Designing an antibody against a RelE/ParE family toxin

The target is a RelE/ParE family toxin from a type II toxin-antitoxin system of Gammaproteobacteria. The site is a patch of helix and neighbouring strand where hydrophobic side chains lie among charged ones. The binder is an antibody Fv, made of a heavy and a light variable domain.

Target sequence: MYEVKFSKKASKAYKKLPGDVRIRIDQKLNYLRNSPRGPDTKKLAGMQNAYRTRVGTYRIVYEIEDEKLIVWIVDVGHRSSIYQ

Starting antibody: VH: QVQLVQSGAEVKKPGASVKVSCKASGYTFDQVYMHWVRQAPGQGLEWMGYIDTEDGETKYNEKFKGKATMTSDTSASTAYMELSSLRSDDTAVYYCARQELFLRKFDYWGQGTTVTVSS VL: DIVMTQSPSTLSASVGDRVTITCKASQSVSNFLAWYQQKPGKAPKLLISDASTLQSGVPSRFSGSGSGTEFTLTISSLQPDDFATYFCQQGYSTPYTFGQGTKLEIK

Predicted structure:
Amino acid sequence: MYEVKFSKKASKAYKKLPGDVRIRIDQKLNYLRNSPRGPDTKKLAGMQNAYRTRVGTYRIVYEIEDEKLIVWIVDVGHRSSIYQ
Amino acid sequence: QVQLVQSGAEVKKPGASVKVSCKASGYTFDQVYMHWVRQAPGQGLEWMGYIDTEDGETKYNEKFKGKATMTSDTSASTAYMELSSLRSDDTAVYYCARQELFLRKFDYWGQGTTVTVSS
Amino acid sequence: DIVMTQSPSTLSASVGDRVTITCKASQSVSNFLAWYQQKPGKAPKLLISDASTLQSGVPSRFSGSGSGTEFTLTISSLQPDDFATYFCQQGYSTPYTFGQGTKLEIK
């Protein structure tokens, strides 16, 4: 099981999410602890171990540190504000 | 190992205040919510509110607004709750409890602090 | 506020019994439901999170089920260490709320 950690940017963005979106984001983050490379996940081009997953119109961008079993959340937000 | 150690029991008179501490160890103190939960003698558990230990933001149960003030000191890995204008019905055990930022559970609890308010 | 109602309030049982405690929410809490065990003079201990996820170090005789508004905690074969009070708690929306508790006593 992976530990999920937030960058400072991602933590701030997460705390500004609407309540209904945050509920679904929380469920996805908990899923990533068990399955960080699931079928709804896209590996980001040109980046080592960086991924994107989606929750409705929102996106979670993260990096996986397999040796320490850590998923680093680097950004969270509406798809219009997130690079893929 | 994660551990939450609370300050010792307090006996107070009506009208006084009390500040309960909750010192955390065994984890990084940031990116958690520290909750406070009350249990009056012979009663169930009642959520009082939380403090975000990263930015100091608080959320209170409306019942305890004006009664409780929650603060934290990240450099000391310690959360605090101050109860003001104590009354006999504030007599209870007060627990701190940890919630990781996105997980909706209280995974570790302090041992509790008994506050007794008697005239 | 989301009201959490447990049943029964008190349960008498013998070692080896299968026991079930139910928790009903006044509105859907999705799967954001936790179960705690509390022994006299001690802090609550987390047993189950997300309705059915067993916490590390909790014996496998404990299990949880349900979603939405109805949830159960089951102990498949009661042990002497299991006599305690059990609380459910919703983590869906603030104010977070607990059930009134179920006291599990030796018959």
């Amino acid at each position: 099981m992976y530990e999920v950690k937030f960058s400072k940017k991602a933590s701030k963005a997460y705390k500004k999410l609407p309540g209904d979106v945050r509920i679904r984001i929380d469920q996805k983050l908990n899923y990533l602890r068990n399955s960080p490379r699931g079928p709804d996940t896209k590996k980001l081009a040109g980046m080592q171990n960086a991924y994107r997953t989606r929750v409705g119109t929102y996106r979670i961008v993260y990096e996986i540190e397999d040796e320490k079993l850590i998923v680093w959340i680097v950004d969270v937000g509406h798809r219009s504000s997130i690079y893929q | 190992q994660v551990q939450l150690v609370q300050s010792g029991a307090e006996v107070k008179k009506p009208g006084a205040s009390v500040k309960v501490s909750c010192k955390a160890s065994g984890y990084t103190f940031d990116q958690v919510y520290m909750h406070w939960v009350r249990q009056a003698p012979g009663q169930g558990l009642e959520w009082m509110g939380y403090i975000d230990t990263e930015d100091g933001e608080t959320k209170y149960n409306e019942k305890f607004k004006g009664k409780a003030t929650m603060t934290s000191d990240t450099s000391a890995s310690t959360a605090y709750m101050e109860l003001s204008s104590l009354r006999s019905d504030d007599t209870a055990v007060y627990y701190c409890a940890r919630q990781e930022l996105f997980l909706r559970k209280f995974d570790y609890w302090g041992q509790g602090t008994t506050v007794t308010v008697s005239s | 506020d989301i009201v959490m109602t447990q049943s029964p309030s008190t349960l008498s049982a013998s070692v080896g019994d299968r026991v079930t405690i139910t928790c009903k929410a006044s509105q859907s809490v999705s799967n954001f439901l936790a179960w705690y065990q509390q022994k006299p003079g001690k802090a609550p201990k987390l047993l189950i999170s997300d309705a059915s996820t067993l916490q590390s170090g909790v014996p496998s005789r404990f299990s949880g089920s349900g979603s939405g508004t109805e949830f159960t905690l089951t102990i498949s074969s009661l042990q002497p260490d299991d006599f305690a009070t059990y609380f459910c708690q919703q983590g869906y929306s603030t104010p977070y709320t607990f059930g009134q508790g179920t006291k599990l006593e030796i018959k």

All structures and binding effects described here are computed, not measured. Antibody residues carry H: for heavy or L: for light, and toxin residues have no prefix. Numbering runs sequentially along each chain rather than following an antibody scheme.

The toxin presents Glu3 through Phe6 on the strand, with the rest of the site, between Ser11 and Arg33, in helices. Each step makes one or two substitutions in the incumbent, the best design so far.

Step 1 changes H:Tyr33 to Asp in CDR-H1 and H:Leu103 to Ser in CDR-H3. The tyrosine grazes Tyr14, Lys15 and Arg22, while the leucine rests against Asn30 and Arg33. The predicted outcome for engagement of the toxin is a large loss, and the pair is dropped. No reliable bound structure emerges. Both new side chains are smaller and more polar, so either could leave the interface poorly filled.

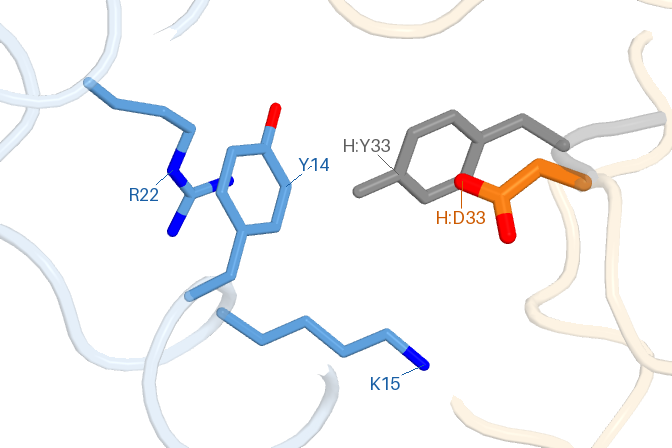
H:Tyr33 to Asp, overlaid on the earlier pose near Tyr14, Lys15 and Arg22, with the old side chain gray, the new one orange and toxin residues blue. Each close-up shows one of several predicted models, with close polar atoms joined by dashes; the discussion ignores those that don't recur across predictions.

Step 2 changes H:Phe102 to Ile in CDR-H3 and L:Tyr92 to Asn in CDR-L3. The phenylalanine sits among Val4, Phe6, Tyr14, Asp26, Leu29, Asn30 and Arg33, and the tyrosine touches Ile23. Once these substitutions are made, the antibody is predicted to bind far more loosely. It cannot be placed with confidence. Isoleucine may not span strand and helix as the ring does, though the light chain change could also matter.

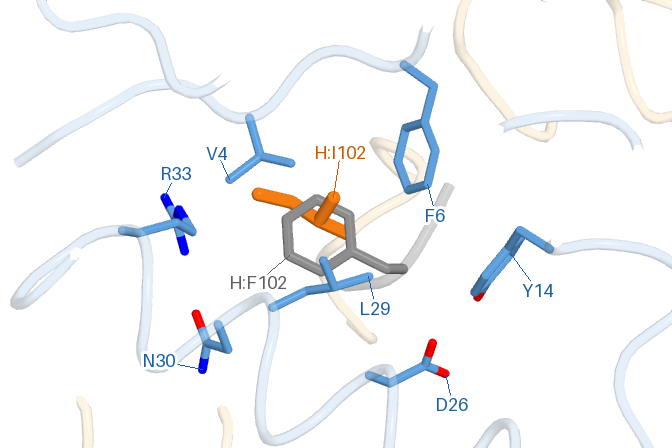
H:Phe102 to Ile, overlaid on the earlier pose among Val4, Phe6, Tyr14 and Leu29.

Step 3 changes H:Glu54 to Asp in CDR-H2 and H:Arg104 to Lys in CDR-H3. The glutamate hydrogen bonds to Ser11 and forms a salt bridge with Lys15, while the arginine pairs with Asp26. As long as both substitutions are included, the antibody is expected to fall far behind the incumbent. Its new contacts are uncertain. Both charges are preserved, which suggests that reach or shape also counts.

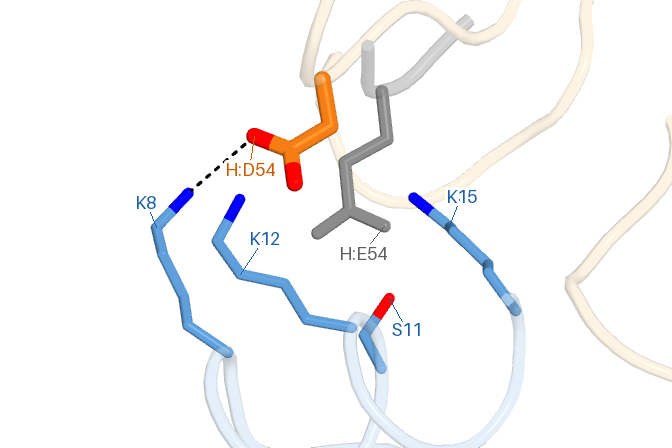
H:Glu54 to Asp beside Lys8, Ser11, Lys12 and Lys15.

Step 4 changes only the partner of Asp26, taking H:Arg104 to Phe. Introduced into this antibody, the substitution is a major setback for predicted binding. There is no dependable pose to inspect, but a neutral ring cannot form a salt bridge and probably leaves Asp26 uncompensated.

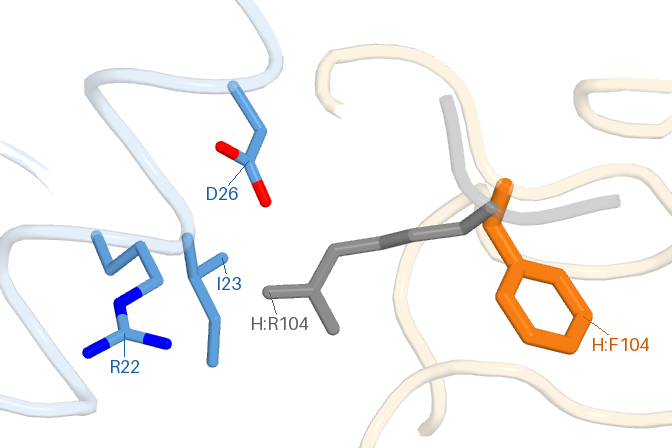
H:Arg104 to Phe, overlaid on the earlier pose near Arg22, Ile23 and Asp26.

For step 5, consider H:Leu101 to Tyr in CDR-H3. The leucine lies against Phe6 and Tyr14, and its backbone hydrogen bonds to Tyr14. Relative to the incumbent, computed affinity is sharply lowered. The variant finds no convincing position, perhaps because the loop in its present form cannot accommodate the longer, polar-tipped ring.

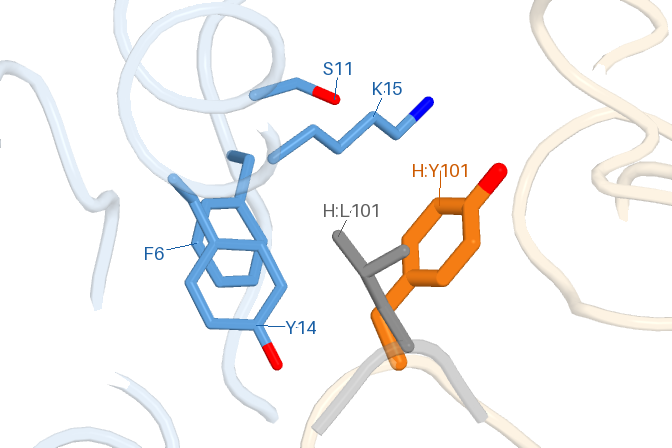
H:Leu101 to Tyr, overlaid on the earlier pose near Phe6, Ser11, Tyr14 and Lys15.

Step 6 combines H:Leu101 to Tyr with H:Phe102 to Tyr, changing two neighbours that both touch Phe6 and Tyr14. By prediction, this variant should bind much less tightly than the incumbent. Its placement is again unclear. The first substitution causes a large loss alone, so this says little about the second.

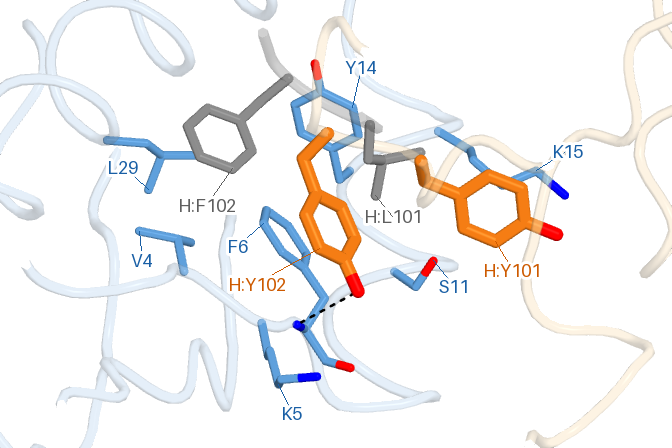
H:Leu101 to Tyr and H:Phe102 to Tyr with Val4, Phe6, Tyr14, Lys15 and Leu29.

Step 7 changes L:Phe32 to Trp in CDR-L1, where the original ring leans on Ile23 and Gln27. The modelled outcome for toxin engagement is a heavy loss. No trustworthy complex results, and one possible reason is that the double ring is too bulky to lie against this helix.

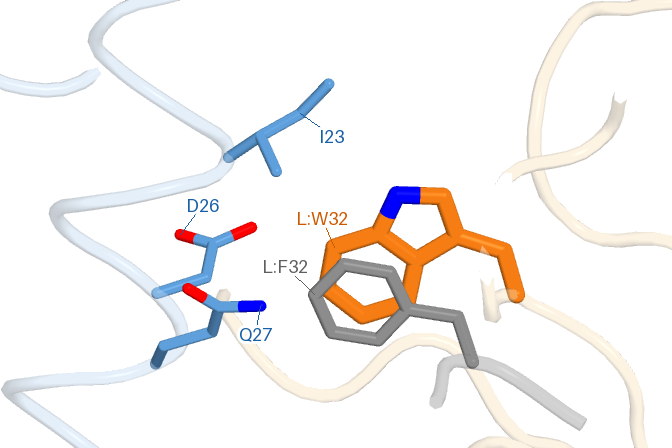
L:Phe32 to Trp beside Ile23, Asp26 and Gln27.

Step 8 pairs H:Gln31 to Ile in CDR-H1 with H:Phe102 to Tyr. The glutamine touches Phe6 and hydrogen bonds to its backbone, while the phenylalanine spans strand and helices. With both in place, the antibody is predicted to bind more loosely.

H:Ile31 now meets Lys8, and H:Tyr102 keeps most of the old ring's contacts but loses Tyr14 and Asn30. Elsewhere, H:Asp30 gains a salt bridge to Lys8, H:Asp52 presses against Lys15 and H:Leu101 reaches Ser11. Meanwhile H:Glu54 loses its bond to Ser11, and H:Leu103 leaves Arg33. The interface seems to shift into a poorer fit, and either substitution could be responsible.

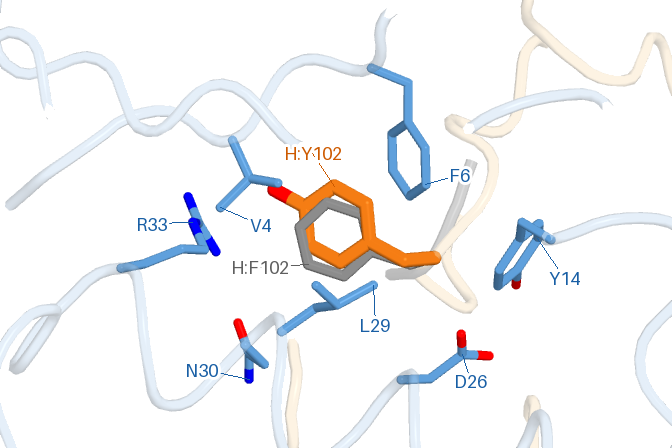
H:Phe102 to Tyr among Val4, Phe6, Tyr14, Asp26 and Leu29.

Step 9 changes H:Gln31 to Ser, shortening the side chain that bonds to the Phe6 backbone. As long as serine is included, predicted binding tracks the incumbent closely, and the incumbent stays. Serine makes no lasting contact with the toxin, so the glutamine's contacts appear dispensable.

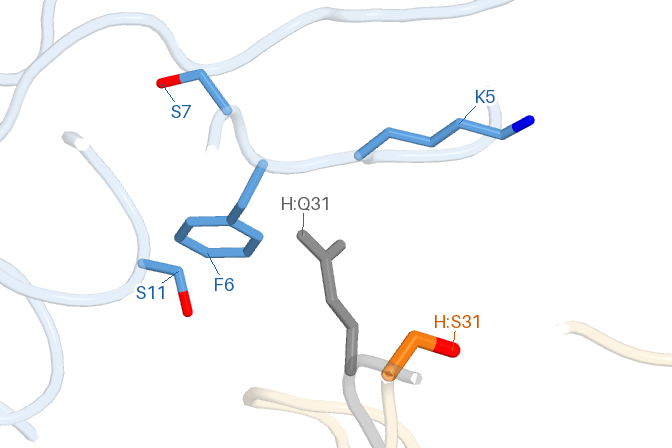
H:Gln31 to Ser near Lys5, Phe6, Ser7 and Ser11.

Step 10 changes the same neighbour of Phe6, taking H:Gln31 to Asn. Introduced here, it is a severe setback for computed binding. No reliable pose is found. Since serine gives up the glutamine's contacts at no evident cost, those contacts do not explain this result.

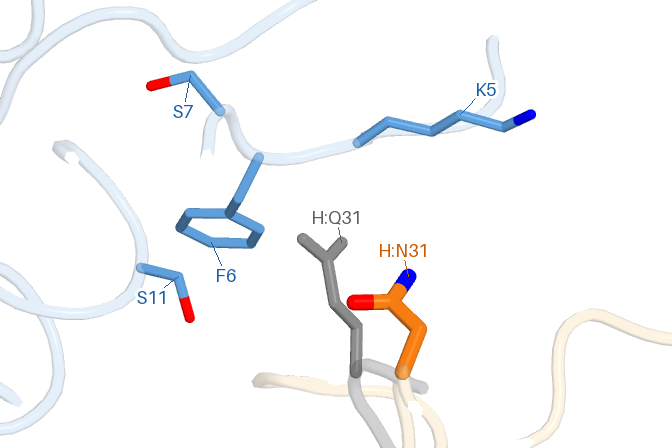
H:Gln31 to Asn, overlaid on the earlier pose near Lys5, Phe6, Ser7 and Ser11.

For step 11, still working from the starting antibody, consider H:Glu100 to Lys and H:Lys105 to Arg in CDR-H3. Each original residue faces a like charge, the glutamate near Glu3 and the lysine near Arg33. Relative to the incumbent, predicted affinity is raised, and both substitutions are carried forward.

H:Lys100 forms a salt bridge with Glu3, whereas H:Arg105 remains a positive charge beside Arg33. Turning repulsion into attraction is the likeliest source of the gain, although neither substitution is tested alone.

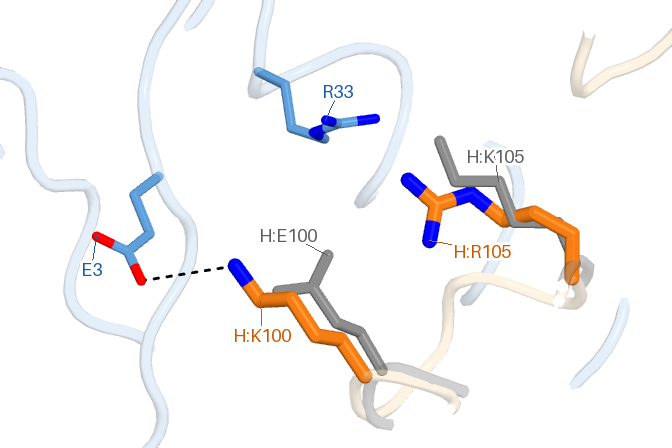
H:Glu100 to Lys and H:Lys105 to Arg with Glu3 and Arg33.

Step 12 changes H:Arg104 to Lys by itself, at the salt bridge with Asp26. According to the prediction, this variant should bind far less tightly than the new incumbent. Yet lysine keeps the bridge, H:Leu101 regains a backbone hydrogen bond to Tyr14, and H:Leu103 regains contact with Asn30. The contacts do not account for the loss. Arginine's flat, branched tip may provide a geometry that a single amine cannot.

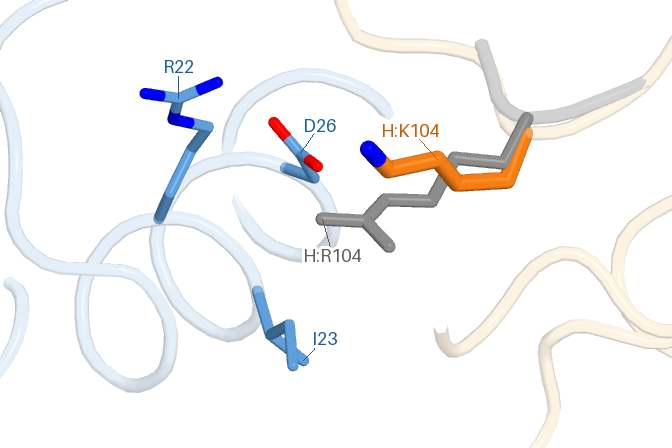
H:Arg104 to Lys beside Arg22, Ile23 and Asp26.

Step 13 changes H:Leu101 to Phe, where the leucine touches Phe6 and Tyr14. The predicted outcome for engagement is an improvement, and this variant becomes the incumbent. The ring keeps Phe6 and trades Tyr14 for Lys15. Lysine has a long hydrocarbon stem beneath its charge, which plausibly gives an aromatic ring a good surface to rest on.

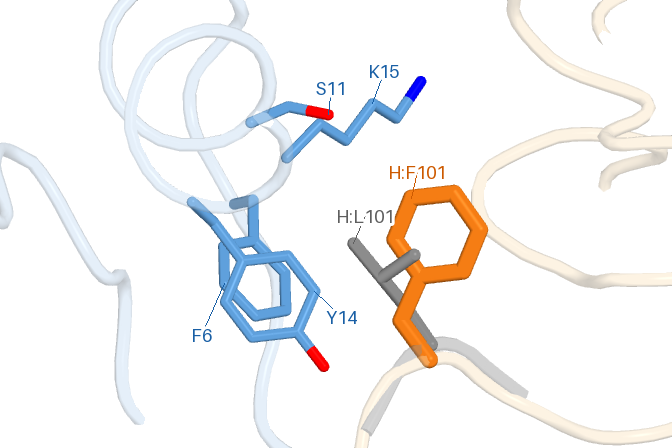
H:Leu101 to Phe with Phe6, Ser11, Tyr14 and Lys15.

Step 14 changes H:Asp52 to Ser in CDR-H2 and H:Phe102 to Val. The aspartate pairs with Lys15. The phenylalanine at this point contacts Val4, Phe6, Asp26, Leu29, Asn30 and Arg33, with a backbone hydrogen bond to Tyr14. Once both are replaced, the antibody is expected to bind more loosely.

Serine holds Lys15 by a hydrogen bond in place of the salt bridge. Valine keeps the backbone bond and touches Phe6, Tyr14, Asp26 and Leu29, but misses Val4, Asn30 and Arg33. Weaker charge pairing and a smaller footprint may both contribute.

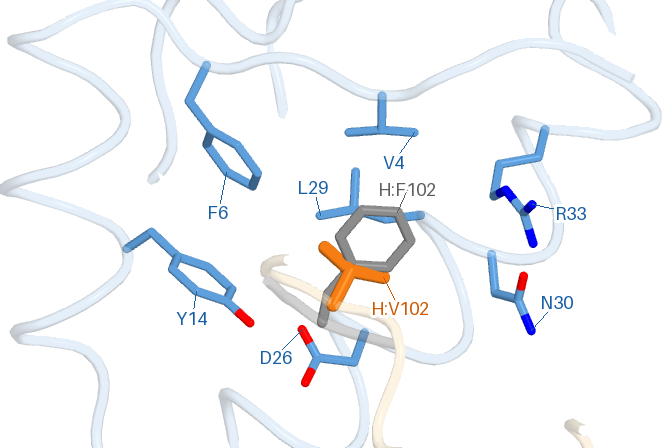
H:Phe102 to Val among Val4, Phe6, Tyr14, Leu29 and Arg33.

Step 15 changes H:Asp52 to Ala and L:Tyr92 to Gln, replacing a salt bridge partner of Lys15 and a ring against Ile23. As long as this pair is included, the antibody is predicted to underperform the incumbent badly. Each new residue only brushes its partner, and a hydrogen bond from H:Tyr33 to Arg22 disappears. The loss probably reflects loosening at several points together.

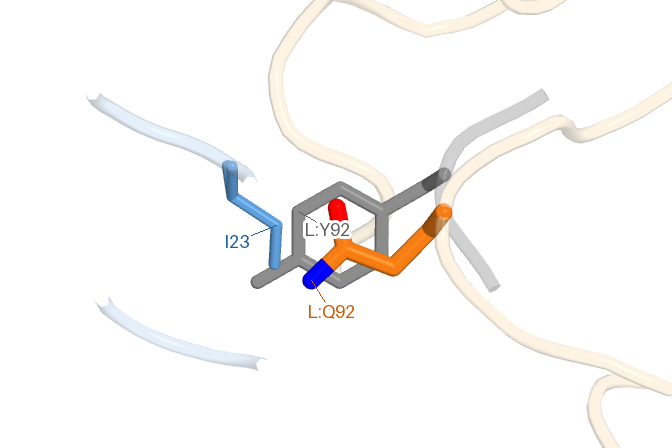
L:Tyr92 to Gln beside Ile23.

Step 16 changes H:Phe29 to Tyr in CDR-H1 and H:Phe101 to Tyr. The first has no stable contact with the toxin, and the second lies against Phe6 and Lys15. Introduced together, they are an improvement for predicted binding, and both join the incumbent.

H:Tyr101 keeps the ring's contacts and adds a hydrogen bond to Lys15. That may explain the gain, though H:Tyr29, still without a lasting contact, could help indirectly. Tyrosine at H:101 fares badly in step 5, so its value seems to depend on the surrounding sequence, which now includes H:Tyr29, H:Lys100 and H:Arg105.

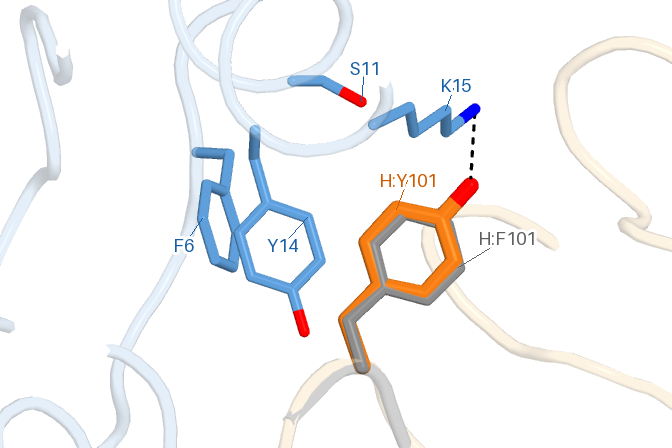
H:Phe101 to Tyr with Phe6, Ser11, Tyr14 and Lys15.

For step 17, consider H:Asp52 to Thr and H:Asp55 to Asn. Both of these CDR-H2 aspartates form salt bridges with Lys15. Relative to the incumbent, modelled affinity is greatly lowered. Threonine rests against Lys15 and asparagine hardly reaches it. H:Tyr101 also loses its packing there, while H:Arg104 picks up Ile23. Neutral side chains appear to be poor replacements for the acidic cluster around this lysine.

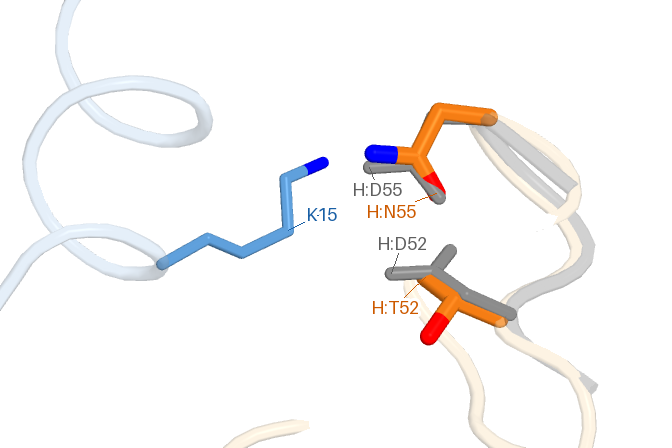
H:Asp52 to Thr and H:Asp55 to Asn around Lys15.

Step 18 changes H:Phe102 to Val and L:Phe32 to Asn. The heavy chain ring covers the patch around Val4, Phe6 and Leu29, and the light chain ring covers Ile23 and Gln27. The prediction is that this variant should bind much less tightly than the incumbent. No credible bound arrangement emerges, probably because removing both rings takes away too much nonpolar contact.

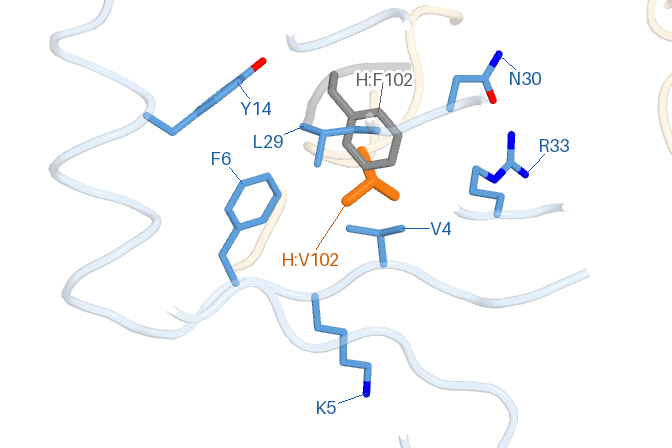
H:Phe102 to Val, overlaid on the earlier pose near Val4, Phe6, Tyr14 and Leu29.

The best design overall is the one from step 16. Relative to the start, it carries H:Phe29 to Tyr, H:Glu100 to Lys, H:Leu101 to Tyr and H:Lys105 to Arg, with the light chain unchanged. It is predicted to bind far better than the starting antibody, and its interface is modelled with confidence.

Final antibody: VH: QVQLVQSGAEVKKPGASVKVSCKASGYTYDQVYMHWVRQAPGQGLEWMGYIDTEDGETKYNEKFKGKATMTSDTSASTAYMELSSLRSDDTAVYYCARQKYFLRRFDYWGQGTTVTVSS VL: DIVMTQSPSTLSASVGDRVTITCKASQSVSNFLAWYQQKPGKAPKLLISDASTLQSGVPSRFSGSGSGTEFTLTISSLQPDDFATYFCQQGYSTPYTFGQGTKLEIK

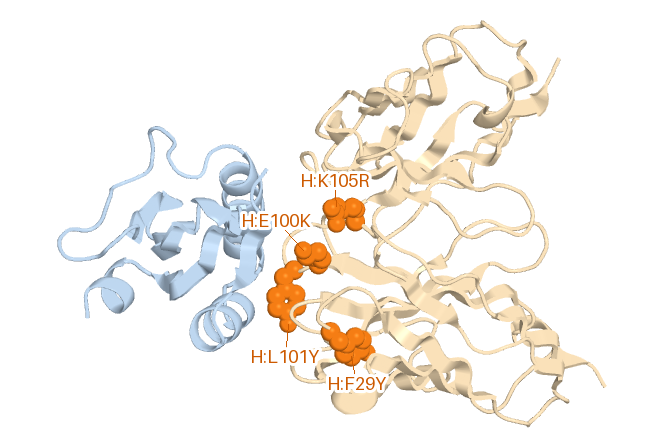
The whole final complex, with the toxin pale blue, the antibody pale orange and the side chains that differ from the start as orange spheres.

Against this toxin, the predictions favor an aromatic centre surrounded by matched charges. In CDR-H3, that means phenylalanine at H:102 over Val4, Phe6 and Leu29, although its replacements are only tried alongside other changes. It also means a ring at H:101 against Phe6 and Lys15, with tyrosine favored only in the later sequence. On the light chain, the favored designs keep L:Phe32 and L:Tyr92 against Ile23.

Around that centre, the predictions favor a positive residue at H:100 facing Glu3, arginine specifically at H:104 facing Asp26, and the acids H:Asp52, H:Glu54 and H:Asp55 around Lys15. They argue against neutralizing that cluster, shrinking the interface rings or enlarging L:Phe32 to Trp. They also warn against assuming that a similar side chain is safe, since H:Arg104 to Lys and H:Gln31 to Asn each carry a large predicted cost.